# Design review: an antibody Fv against a Bacteroidota cupin domain

The target is a cupin domain-containing protein from Bacteroidota, possibly one domain of a longer chain: MNLSDIITVADKAVTAKNVLKATGTVTLLQIKKGGILNHHQSQTDAMLVLLSGKAVYEEAERTVVLTKIHDFVQIPAKVTHWVVGDEQSLLLLIQ

The starting antibody Fv, with each chain numbered sequentially from its first residue: VH: QVQLQQSGPGLVKPSGTLSLTCAVSGASITSDTRYSWVRQSPGRGLEWIGGIFYNGFTIYSPSLKSRVTMSVDQPKNQFSLHLTSVTAADTAVYYCARKYGGSEYWGQGTLVTVSS VL: DIQLTQSPSSLSVSVGDRVTITCRASQAIYDVIAWYQQKPGKAPKLLLYAADKLQSGVPSRFSGSGSGTDFTLTISSLQPEDFATYYCQHFGPNRFFGGGTKVEIK

Co-folded model of the target and the binder:
């Protein structure tokens, strides 16, 4: 998925779209090439956004390859997942 | 119906390179899964070799990563395994695998024998 | 690296028996484990994933449990078609297999 695709028709001077509802934390994450954010669970729903590089998000039922700037994945609470850097990547974790 | 069809030589000389190809039919190579190679040697169990994603990114088993490469050819709907510097210990049945539509699909298996 | 230790390595059992196979991970892996069945000359068949989730088309006599480091596969009442070798797999970034458990007729 890509953030540029969330707002496809903008007939107003300002358009706002909720992409996550949280009370939470925004974390900047750097993963080096071949680096692994090893398996764990988020306690709340989260969103992981690619700012640069390439990475792969996986869980038991899904694989999401993040290759373009603003690609993202929504992460349900309590689902075990991991992230691997294809190249050095900068990501934003919103939770 | 999704099918994985393996091809490649079943006999490889010591110190040579093992090369196998997995052709996918009934579905395209897609971004939503990894494409895997697994082997099984006589008297030993299953061994994961590694996986490749549609864009060419790879994750290799640490024990094999110095000798293994994988590739994907999206136009041909194929992915491939290369294992260099083989010895008798690499004699095994080799499998390719993927998930599609909630199911797991495996190739037919290829016995590769490393022998002079 | 995560290592998986399966036990026992083999079982001799009768049709109708309850069968329990264990898999121990060298470090905590939450629920990131899968179970496979393999018959001679065949590719492995996925039975369970995420420790306790039954793959579509797998009979309900197969069940899984555990989290962290200790996991079990249970066959509640063994059927003739269940004689096979069973493998656990860490289903994470690396996809390591356990050593296998051969279930044989007594």
């Amino acid at each position: 998925m890509n953030l540029s695709d969330i707002i496809t028709v903008a007939d107003k001077a300002v358009t706002a779209k909720n992409v996550l509802k949280a009370t939470g934390t925004v974390t900047l994450l750097q993963i080096k090439k071949g680096g692994i954010l090893n398996h764990h669970q988020s306690q709340t729903d989260a969103m992981l956004v690619l700012l640069s590089g390439k990475a792969v998000y996986e869980e038991a039922e899904r694989t999401v390859v993040l290759t373009k700037i603003h690609d993202f994945v929504q992460i349900p609470a309590k689902v075990t997942h991991w992230v691997v850097g294809d190249e050095q990547s900068l990501l934003l974790l919103i939770q | 119906q999704v099918q994985l069809q393996q091809s490649g030589p079943g006999l490889v000389k010591p110190s040579g390179t093992l090369s196998l190809t997995c052709a996918v039919s009934g579905a395209s190579i897609t971004s939503d899964t990894r494409y895997s190679w697994v082997r099984q040697s006589p008297g030993r169990g299953l061994e994961w070799i590694g996986g490749i994603f549609y864009n060419g990114f790879t994750i290799y088993s640490p024990s094999l990563k110095s000798r293994v490469t994988m590739s994907v050819d999206q136009p041909k709907n194929q992915f491939s395994l290369h294992l260099t510097s083989v010895t008798a210990a690499d004699t095994a049945v080799y499998y390719c695998a993927r998930k599609y539509g909630g199911s797991e699909y495996w190739g037919q298996g290829t016995l590769v024998t490393v022998s002079s | 690296d995560i290592q998986l230790t399966q036990s026992p390595s083999s079982l001799s059992v009768s049709v109708g028996d309850r069968v329990t196979i264990t898999c121990r991970a060298s470090q905590a892996i939450y629920d990131v484990i899968a179970w496979y069945q393999q018959k001679p000359g065949k590719a492995p068949k996925l039975l369970l994933y995420a420790a306790d989730k039954l793959q579509s088309g797998v009979p309900s006599r197969f069940s899984g449990s555990g989290s962290g480091t200790d996991f079990t596969l249970t066959i509640s009442s063994l059927q003739p078609e269940d004689f096979a070798t069973y493998y656990c797999q860490h289903f994470g970034p690396n996809r390591f297999f356990g050593g296998g458990t051969k279930v044989e007729i007594k």

The structures and binding effects below are computed, not measured, and any of them could be wrong.

## Heavy-chain T33S with light-chain Y30L/F91Y

According to the prediction, the mutant carrying heavy-chain T33S and light-chain Y30L/F91Y binds the target better than the starting design, so it becomes the baseline. In CDR-L1, light-chain Y30 lies against target H39, H40, Q41 and T80; L30 keeps all of these but Q41. In CDR-L3, light-chain F91 rests on target A60, and Y91 reaches W82 as well. Heavy-chain residue 33, in CDR-H1, has only slight contact with target T63 before and after. Nearby, heavy-chain S31 now pairs backbone to backbone with target V65, and heavy-chain Y54 hydrogen-bonds to T67. Y91 plausibly helps because it stays aromatic while touching more of the target, but the three replacements were not separated.

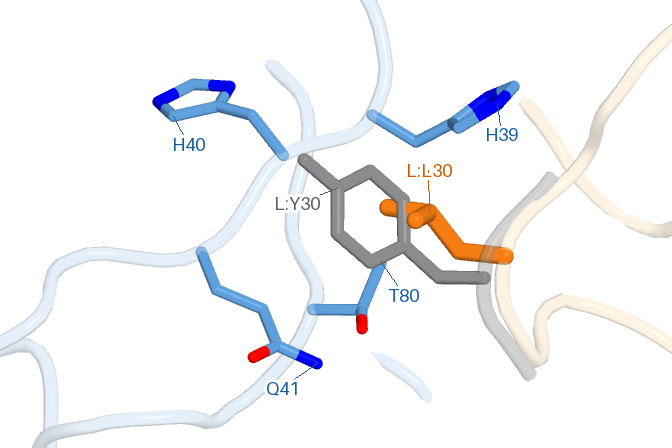
Light-chain Y30L in close-up, with the old side chain in gray, the new one in orange and target residues H39, H40, Q41 and T80 in blue. Each close-up shows one of several predicted models, with close polar atoms joined by dashes; some don't hold up in repeat predictions, and the text doesn't count them.

## Heavy-chain R34K/G101D

Taken together, heavy-chain R34K/G101D appears to disfavor binding in the prediction, and the baseline stays as it was. In CDR-H1, heavy-chain R34 forms a salt bridge with target E58, and K34 keeps it. In CDR-H3, heavy-chain G101 sits lightly against target A60, E61 and R62, whereas D101 grazes only E61. The model also loses the heavy-chain S31 pairing with V65 and the Y54 hydrogen bond to T67. One inference is that D101 puts a negative charge near acidic E61. Since the salt bridge survives, the contacts give little reason to blame R34K, though the pair was tried only together.

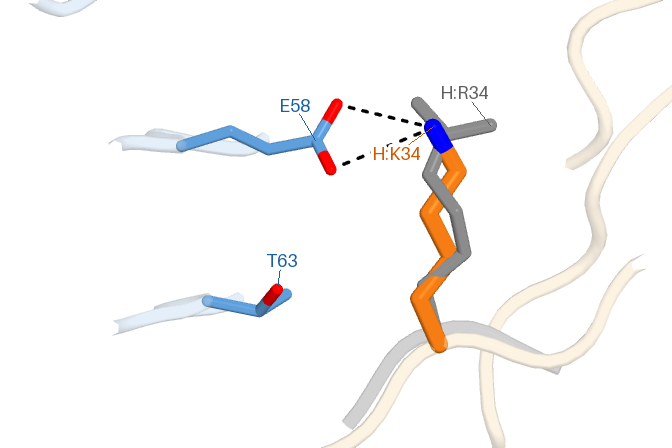
Heavy-chain R34K in close-up, with target residues E58 and T63.

## Light-chain V32A

Computed for light-chain V32A: tighter binding to the target than the baseline, which this mutant replaces. In CDR-L1, light-chain V32 packs against target H39, T80 and W82, while A32 only grazes H39. The local contact shrinks, yet CDR-L3 gains: light-chain H90 now packs on H39, and the backbone of light-chain Y91 hydrogen-bonds to the same residue. The smaller alanine may leave room for CDR-L3 to settle against H39. As the only replacement in this mutant, V32A accounts for the predicted gain by itself.

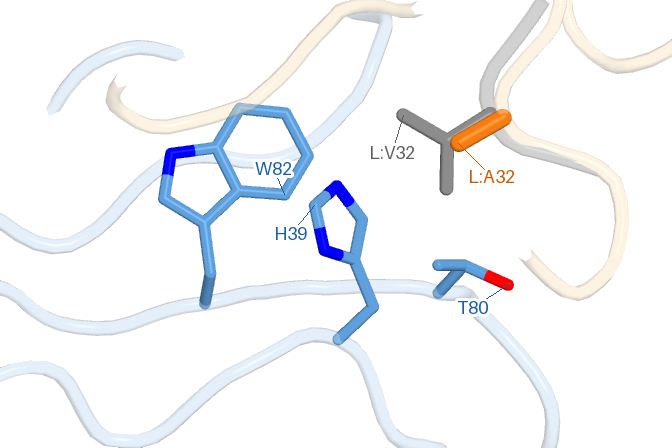
Light-chain V32A in close-up, with target residues H39, T80 and W82.

## Heavy-chain S31D/F57R

Heavy-chain S31D/F57R is expected to weaken binding by a large margin, so the baseline holds. In CDR-H2, heavy-chain F57 packs across target V56, V84, G85 and D86. R57 keeps only D86, adding a salt bridge to it. In CDR-H1, D31 loses the backbone pairing with V65 that S31 makes, and heavy-chain Y54 lets go of V65 and T67. A likely reason is that one new charge pair does not repay the loss of an aromatic ring from a largely nonpolar patch. How much of the loss belongs to S31D is unresolved.

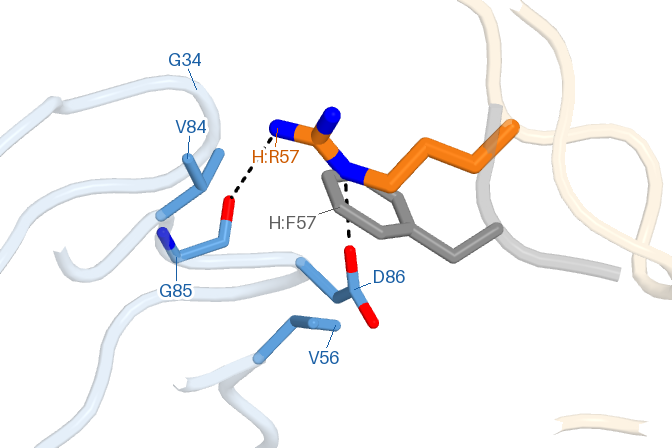
Heavy-chain F57R in close-up, with target residues G34, V56, V84, G85 and D86.

## Heavy-chain D32Y/S33Y with light-chain Y91R

If heavy-chain D32Y/S33Y and light-chain Y91R are applied to the binder, predicted binding goes down sharply, and the mutant is dropped. Light-chain Y91 packs on target A60 and W82; R91 loses both, keeping only the backbone hydrogen bond to H39. In CDR-H1, Y32 touches T63 as lightly as D32 did, and Y33 has no steady contact. The heavy-chain S31 pairing with V65 and the Y54 contacts with T67 also disappear. Arginine, charged and not aromatic, is probably a poor stand-in for tyrosine beside W82, but the heavy-chain replacements may share the blame.

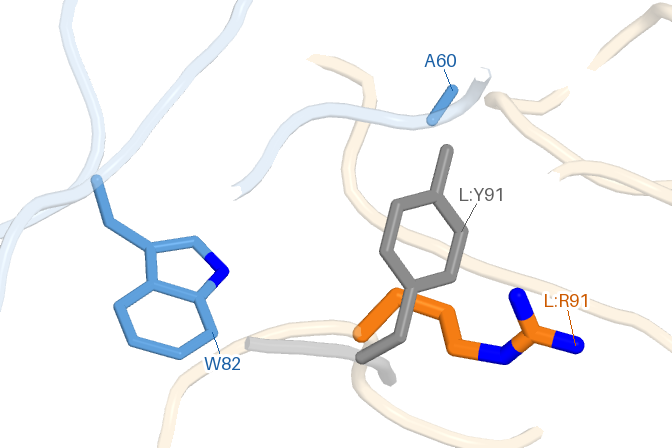
Light-chain Y91R in close-up, with target residues A60 and W82.

## Light-chain Y49F

According to the prediction, the light-chain Y49F mutant binds the target about as well as the baseline, which is retained. Light-chain Y49 is a framework residue that packs on target A60 and E61 and hydrogen-bonds to E61. F49 still packs on E61 but, lacking the hydroxyl, gives up the hydrogen bond, and the contact with A60 goes too. This single replacement suggests that the hydrogen bond adds little to predicted affinity as long as an aromatic ring remains.

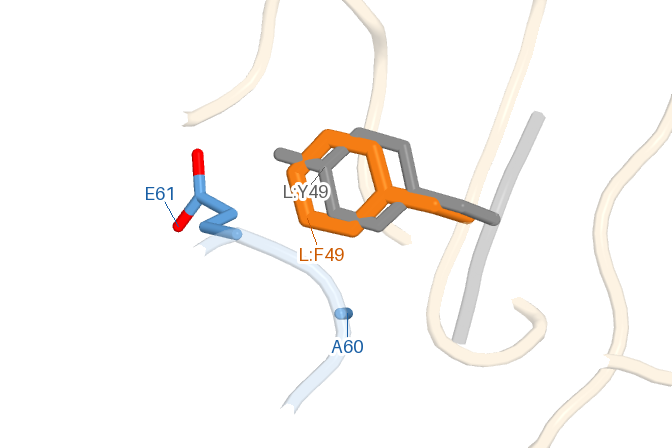
Light-chain Y49F in close-up, with target residues A60 and E61.

## Heavy-chain Y54R with light-chain D31S

Taken together, heavy-chain Y54R and light-chain D31S appear to disfavor binding strongly in the model, leaving the baseline in place. In CDR-H2, heavy-chain Y54 packs on target V65 and T67 and hydrogen-bonds to T67; R54 finds no steady partner. In CDR-L1, light-chain D31 hydrogen-bonds to T80, and the shorter S31 does not. Heavy-chain S31 also loses its hold on V65. The likeliest reading is that arginine cannot replace tyrosine's aromatic packing here, though the loss of the light-chain hydrogen bond could contribute.

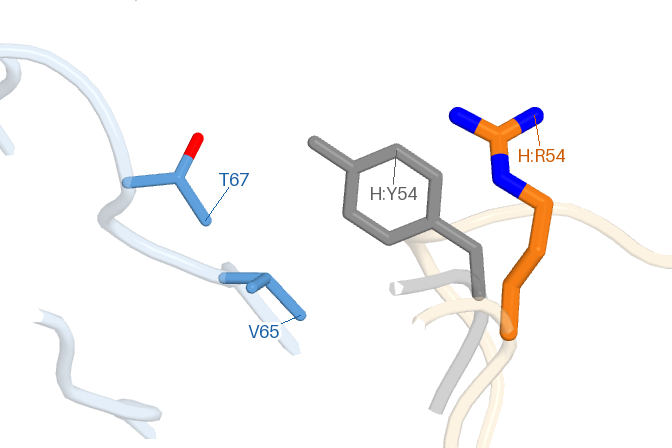
Heavy-chain Y54R in close-up, with target residues V65 and T67.

## Heavy-chain Y54L/G102T with light-chain L30Y

Computed for heavy-chain Y54L/G102T with light-chain L30Y: much weaker binding to the target, so nothing carries forward. L54 makes no steady contact, losing everything Y54 had with V65 and T67. In CDR-H3, T102 packs on target E61, where G102 had only a light touch. In CDR-L1, Y30 keeps H39 and H40 but exchanges T80 for Q41. A new salt bridge between light-chain K53 and E61 does not rescue the prediction. Leucine is nonpolar but has neither a ring nor a hydroxyl, which may be why it fails to replace Y54.

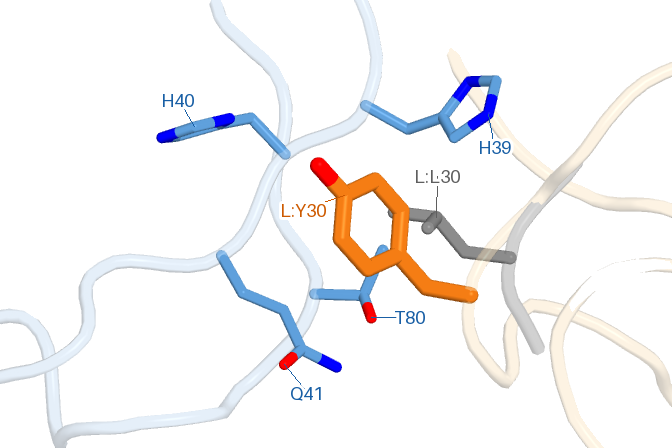
Light-chain L30Y in close-up, with target residues H39, H40, Q41 and T80.

## Heavy-chain G102A with light-chain R95Y

Heavy-chain G102A with light-chain R95Y is expected to improve binding, and this mutant becomes the baseline. In CDR-H3, A102 keeps the same light touch on target A60 and E61 as G102. In CDR-L3, light-chain R95 forms a salt bridge with E58, while Y95 has no steady contact. Light-chain K53, in CDR-L2, picks up a salt bridge with E61. The R95 salt bridge may be dispensable because heavy-chain R34 still pairs with E58. The contacts do not show which replacement brings the predicted gain.

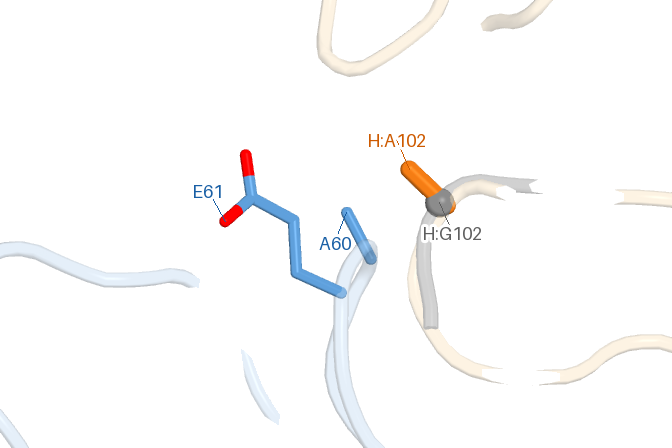
Heavy-chain G102A in close-up, with target residues A60 and E61.

## Heavy-chain G101Q/A102G with light-chain A32T

If heavy-chain G101Q/A102G and light-chain A32T are applied, predicted binding goes down, and the baseline is kept. Q101 grazes only E61, giving up G101's light contacts with A60 and R62. G102 touches A60 and E61 just as A102 did. Light-chain T32 packs on H39 and T80, more contact than A32 makes. Meanwhile the heavy-chain K99 hydrogen bond to the backbone of A60 and the light-chain K53 salt bridge with E61 are lost. Position 101 may simply prefer something as small as glycine, but the three replacements cannot be told apart.

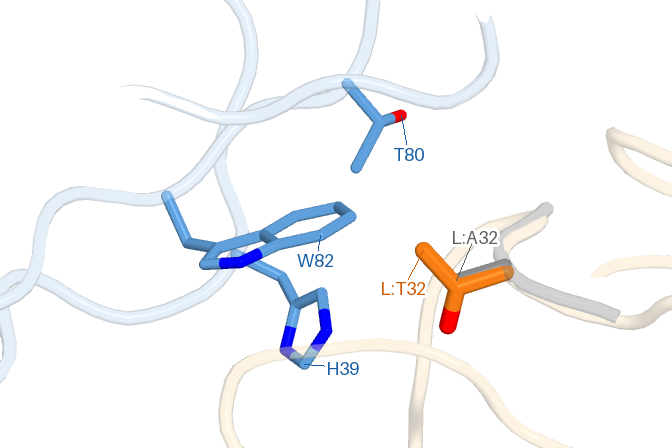
Light-chain A32T in close-up, with target residues H39, T80 and W82.

## Heavy-chain T58S

According to the prediction, the heavy-chain T58S mutant binds about as well as the baseline, which does not change. This CDR-H2 residue has no steady contact with the target as either threonine or serine. A small polar side chain replaces another away from the interface, which fits the flat result.

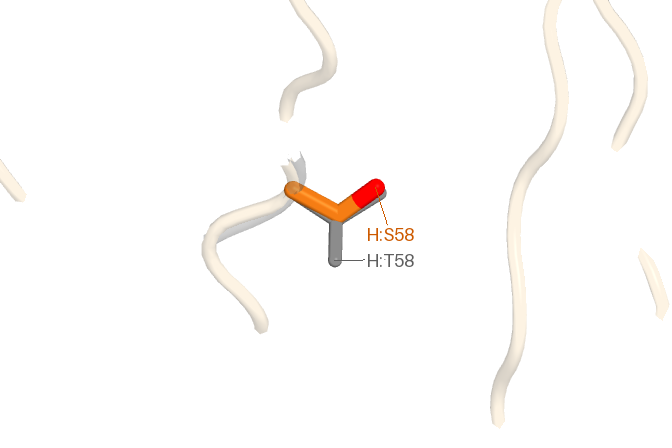
Heavy-chain T58S in close-up, with no target residue near enough to be drawn.

## Heavy-chain T58S/I59L

Taken together, heavy-chain T58S/I59L appears to be binding-neutral in the model, and the baseline stands. Heavy-chain I59, also in CDR-H2, packs on target V84, while L59 only grazes it. T58S alone is also predicted neutral, so I59L seems to add little either way. Isoleucine and leucine are similar in size and both nonpolar, a plausible reason.

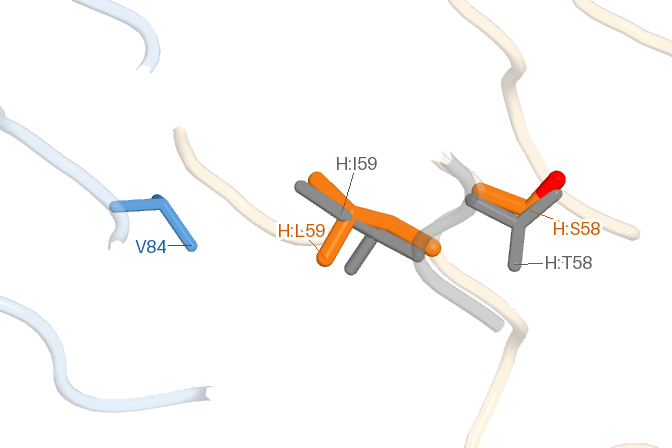
Heavy-chain T58S/I59L in close-up, with target residue V84.

## Heavy-chain K99H with light-chain L30E

Computed for heavy-chain K99H with light-chain L30E: weaker binding to the target, and the baseline remains. In CDR-H3, the side chain of heavy-chain K99 hydrogen-bonds to the backbone of A60; H99 has no steady contact. In CDR-L1, E30 gains a hydrogen bond to H39 but loses L30's packing on H40 and T80. The light-chain Y91 backbone bond to H39 also goes. Histidine is shorter than lysine and may not reach A60, though L30E could matter as much.

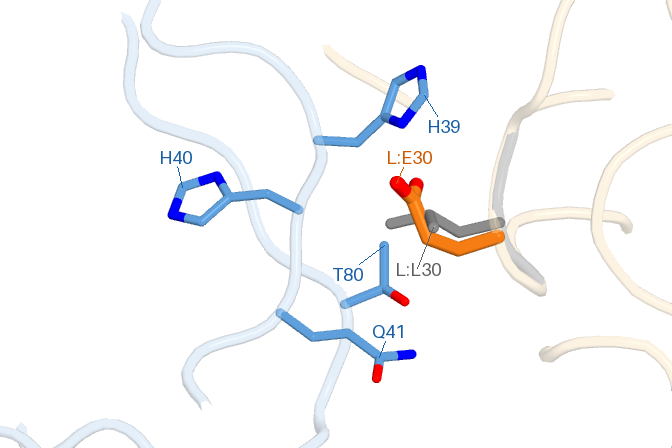
Light-chain L30E in close-up, with target residues H39, H40, Q41 and T80.

## Heavy-chain R34L with light-chain L30E/Y91R

Heavy-chain R34L with light-chain L30E/Y91R is expected to weaken binding severely, so the baseline survives. L34 loses the salt bridge with E58 and only grazes T63. Heavy-chain K99 turns to E58 instead, without restoring the prediction. E30 keeps L30's packing partners this time, but R91 again loses A60 and W82. An uncharged leucine cannot pair with acidic E58, a probable part of the loss, with Y91R another candidate.

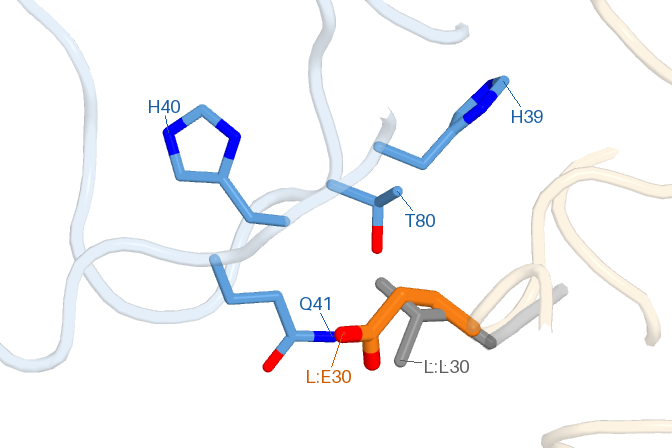
Light-chain L30E, from the mutant with heavy-chain R34L and light-chain Y91R, in close-up with target residues H39, H40, Q41 and T80.

## Heavy-chain F53Q/F57M with light-chain Y49W

If heavy-chain F53Q/F57M and light-chain Y49W are applied, predicted binding goes down by a wide margin, and the baseline is unchanged. In CDR-H2, heavy-chain F53 packs on target V56, E58, T63 and V65. Q53 keeps V56 and hydrogen-bonds to E58 and T63, but loses V65. M57 retains F57's contacts with V56, V84 and D86, and W49 still packs on A60 and E61 without the hydrogen bond. Heavy-chain Y54 also loses T67. Polar glutamine is probably a poor match for the valines under F53, although the shares of the three replacements are unknown.

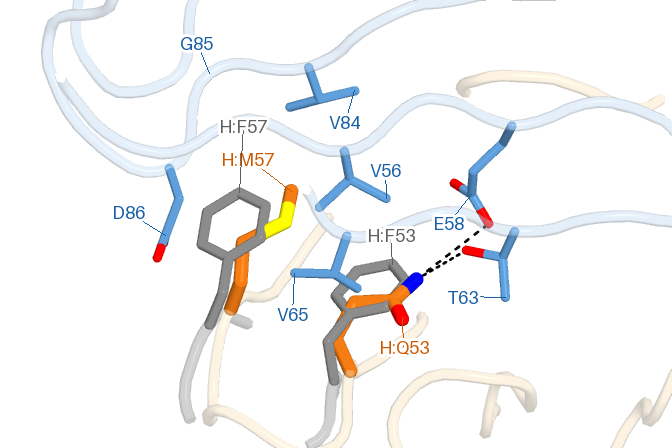
Heavy-chain F53Q/F57M in close-up, with target residues V56, E58, T63, V65, V84, G85 and D86.

## The final design

The best design is the mutant that introduced heavy-chain G102A and light-chain R95Y. It also carries heavy-chain T33S and light-chain Y30L/V32A/F91Y, and is predicted to bind far better than the start: VH: QVQLQQSGPGLVKPSGTLSLTCAVSGASITSDSRYSWVRQSPGRGLEWIGGIFYNGFTIYSPSLKSRVTMSVDQPKNQFSLHLTSVTAADTAVYYCARKYGASEYWGQGTLVTVSS VL: DIQLTQSPSSLSVSVGDRVTITCRASQAILDAIAWYQQKPGKAPKLLLYAADKLQSGVPSRFSGSGSGTDFTLTISSLQPEDFATYYCQHYGPNYFFGGGTKVEIK

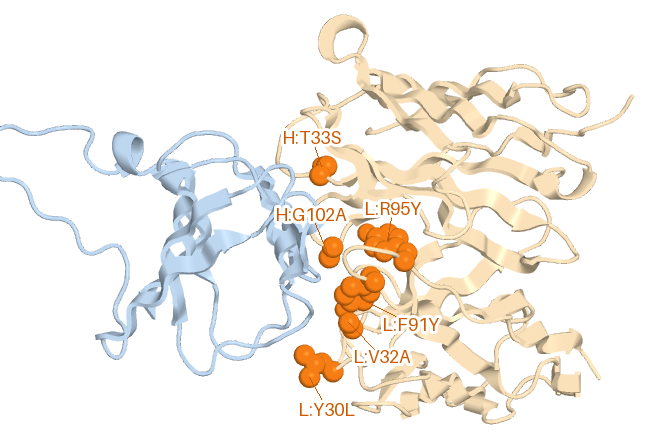
The whole final complex, with the target in pale blue, the binder in pale orange and the side chains that differ from the start as orange spheres.

## What this target wants from a binder

The predictions favor aromatic side chains in CDR-H2. Heavy-chain F53 and F57 cover the target's V56, V65 and V84, and Y54 holds V65 and T67. Every mutant that alters one of them is predicted far worse, though always with other replacements present. Heavy-chain R34 should stay positively charged to meet E58: lysine keeps the salt bridge and leucine loses it, but neither was tested alone.

On the light chain, the predictions favor tyrosine at 91, against A60 and W82; both mutants with arginine there fare much worse. Alanine at 32 has the clearest support, since V32A was tested alone. Leucine at 30 appears in the best design, while tyrosine and glutamate there occur only in losing combinations. An aromatic ring at 49 looks sufficient without its hydroxyl, though tryptophan is untested alone.

Heavy-chain 101 is best left as glycine for now, and K99 as lysine, both with the doubt that comes from combined replacements. Heavy-chain 58 and 59 tolerate conservative changes and offer little to gain. Above all, the predictions warn against trading nonpolar or aromatic packing for a new charge or hydrogen bond: F57R gains a salt bridge and F53Q gains hydrogen bonds, yet both belong to mutants predicted far worse.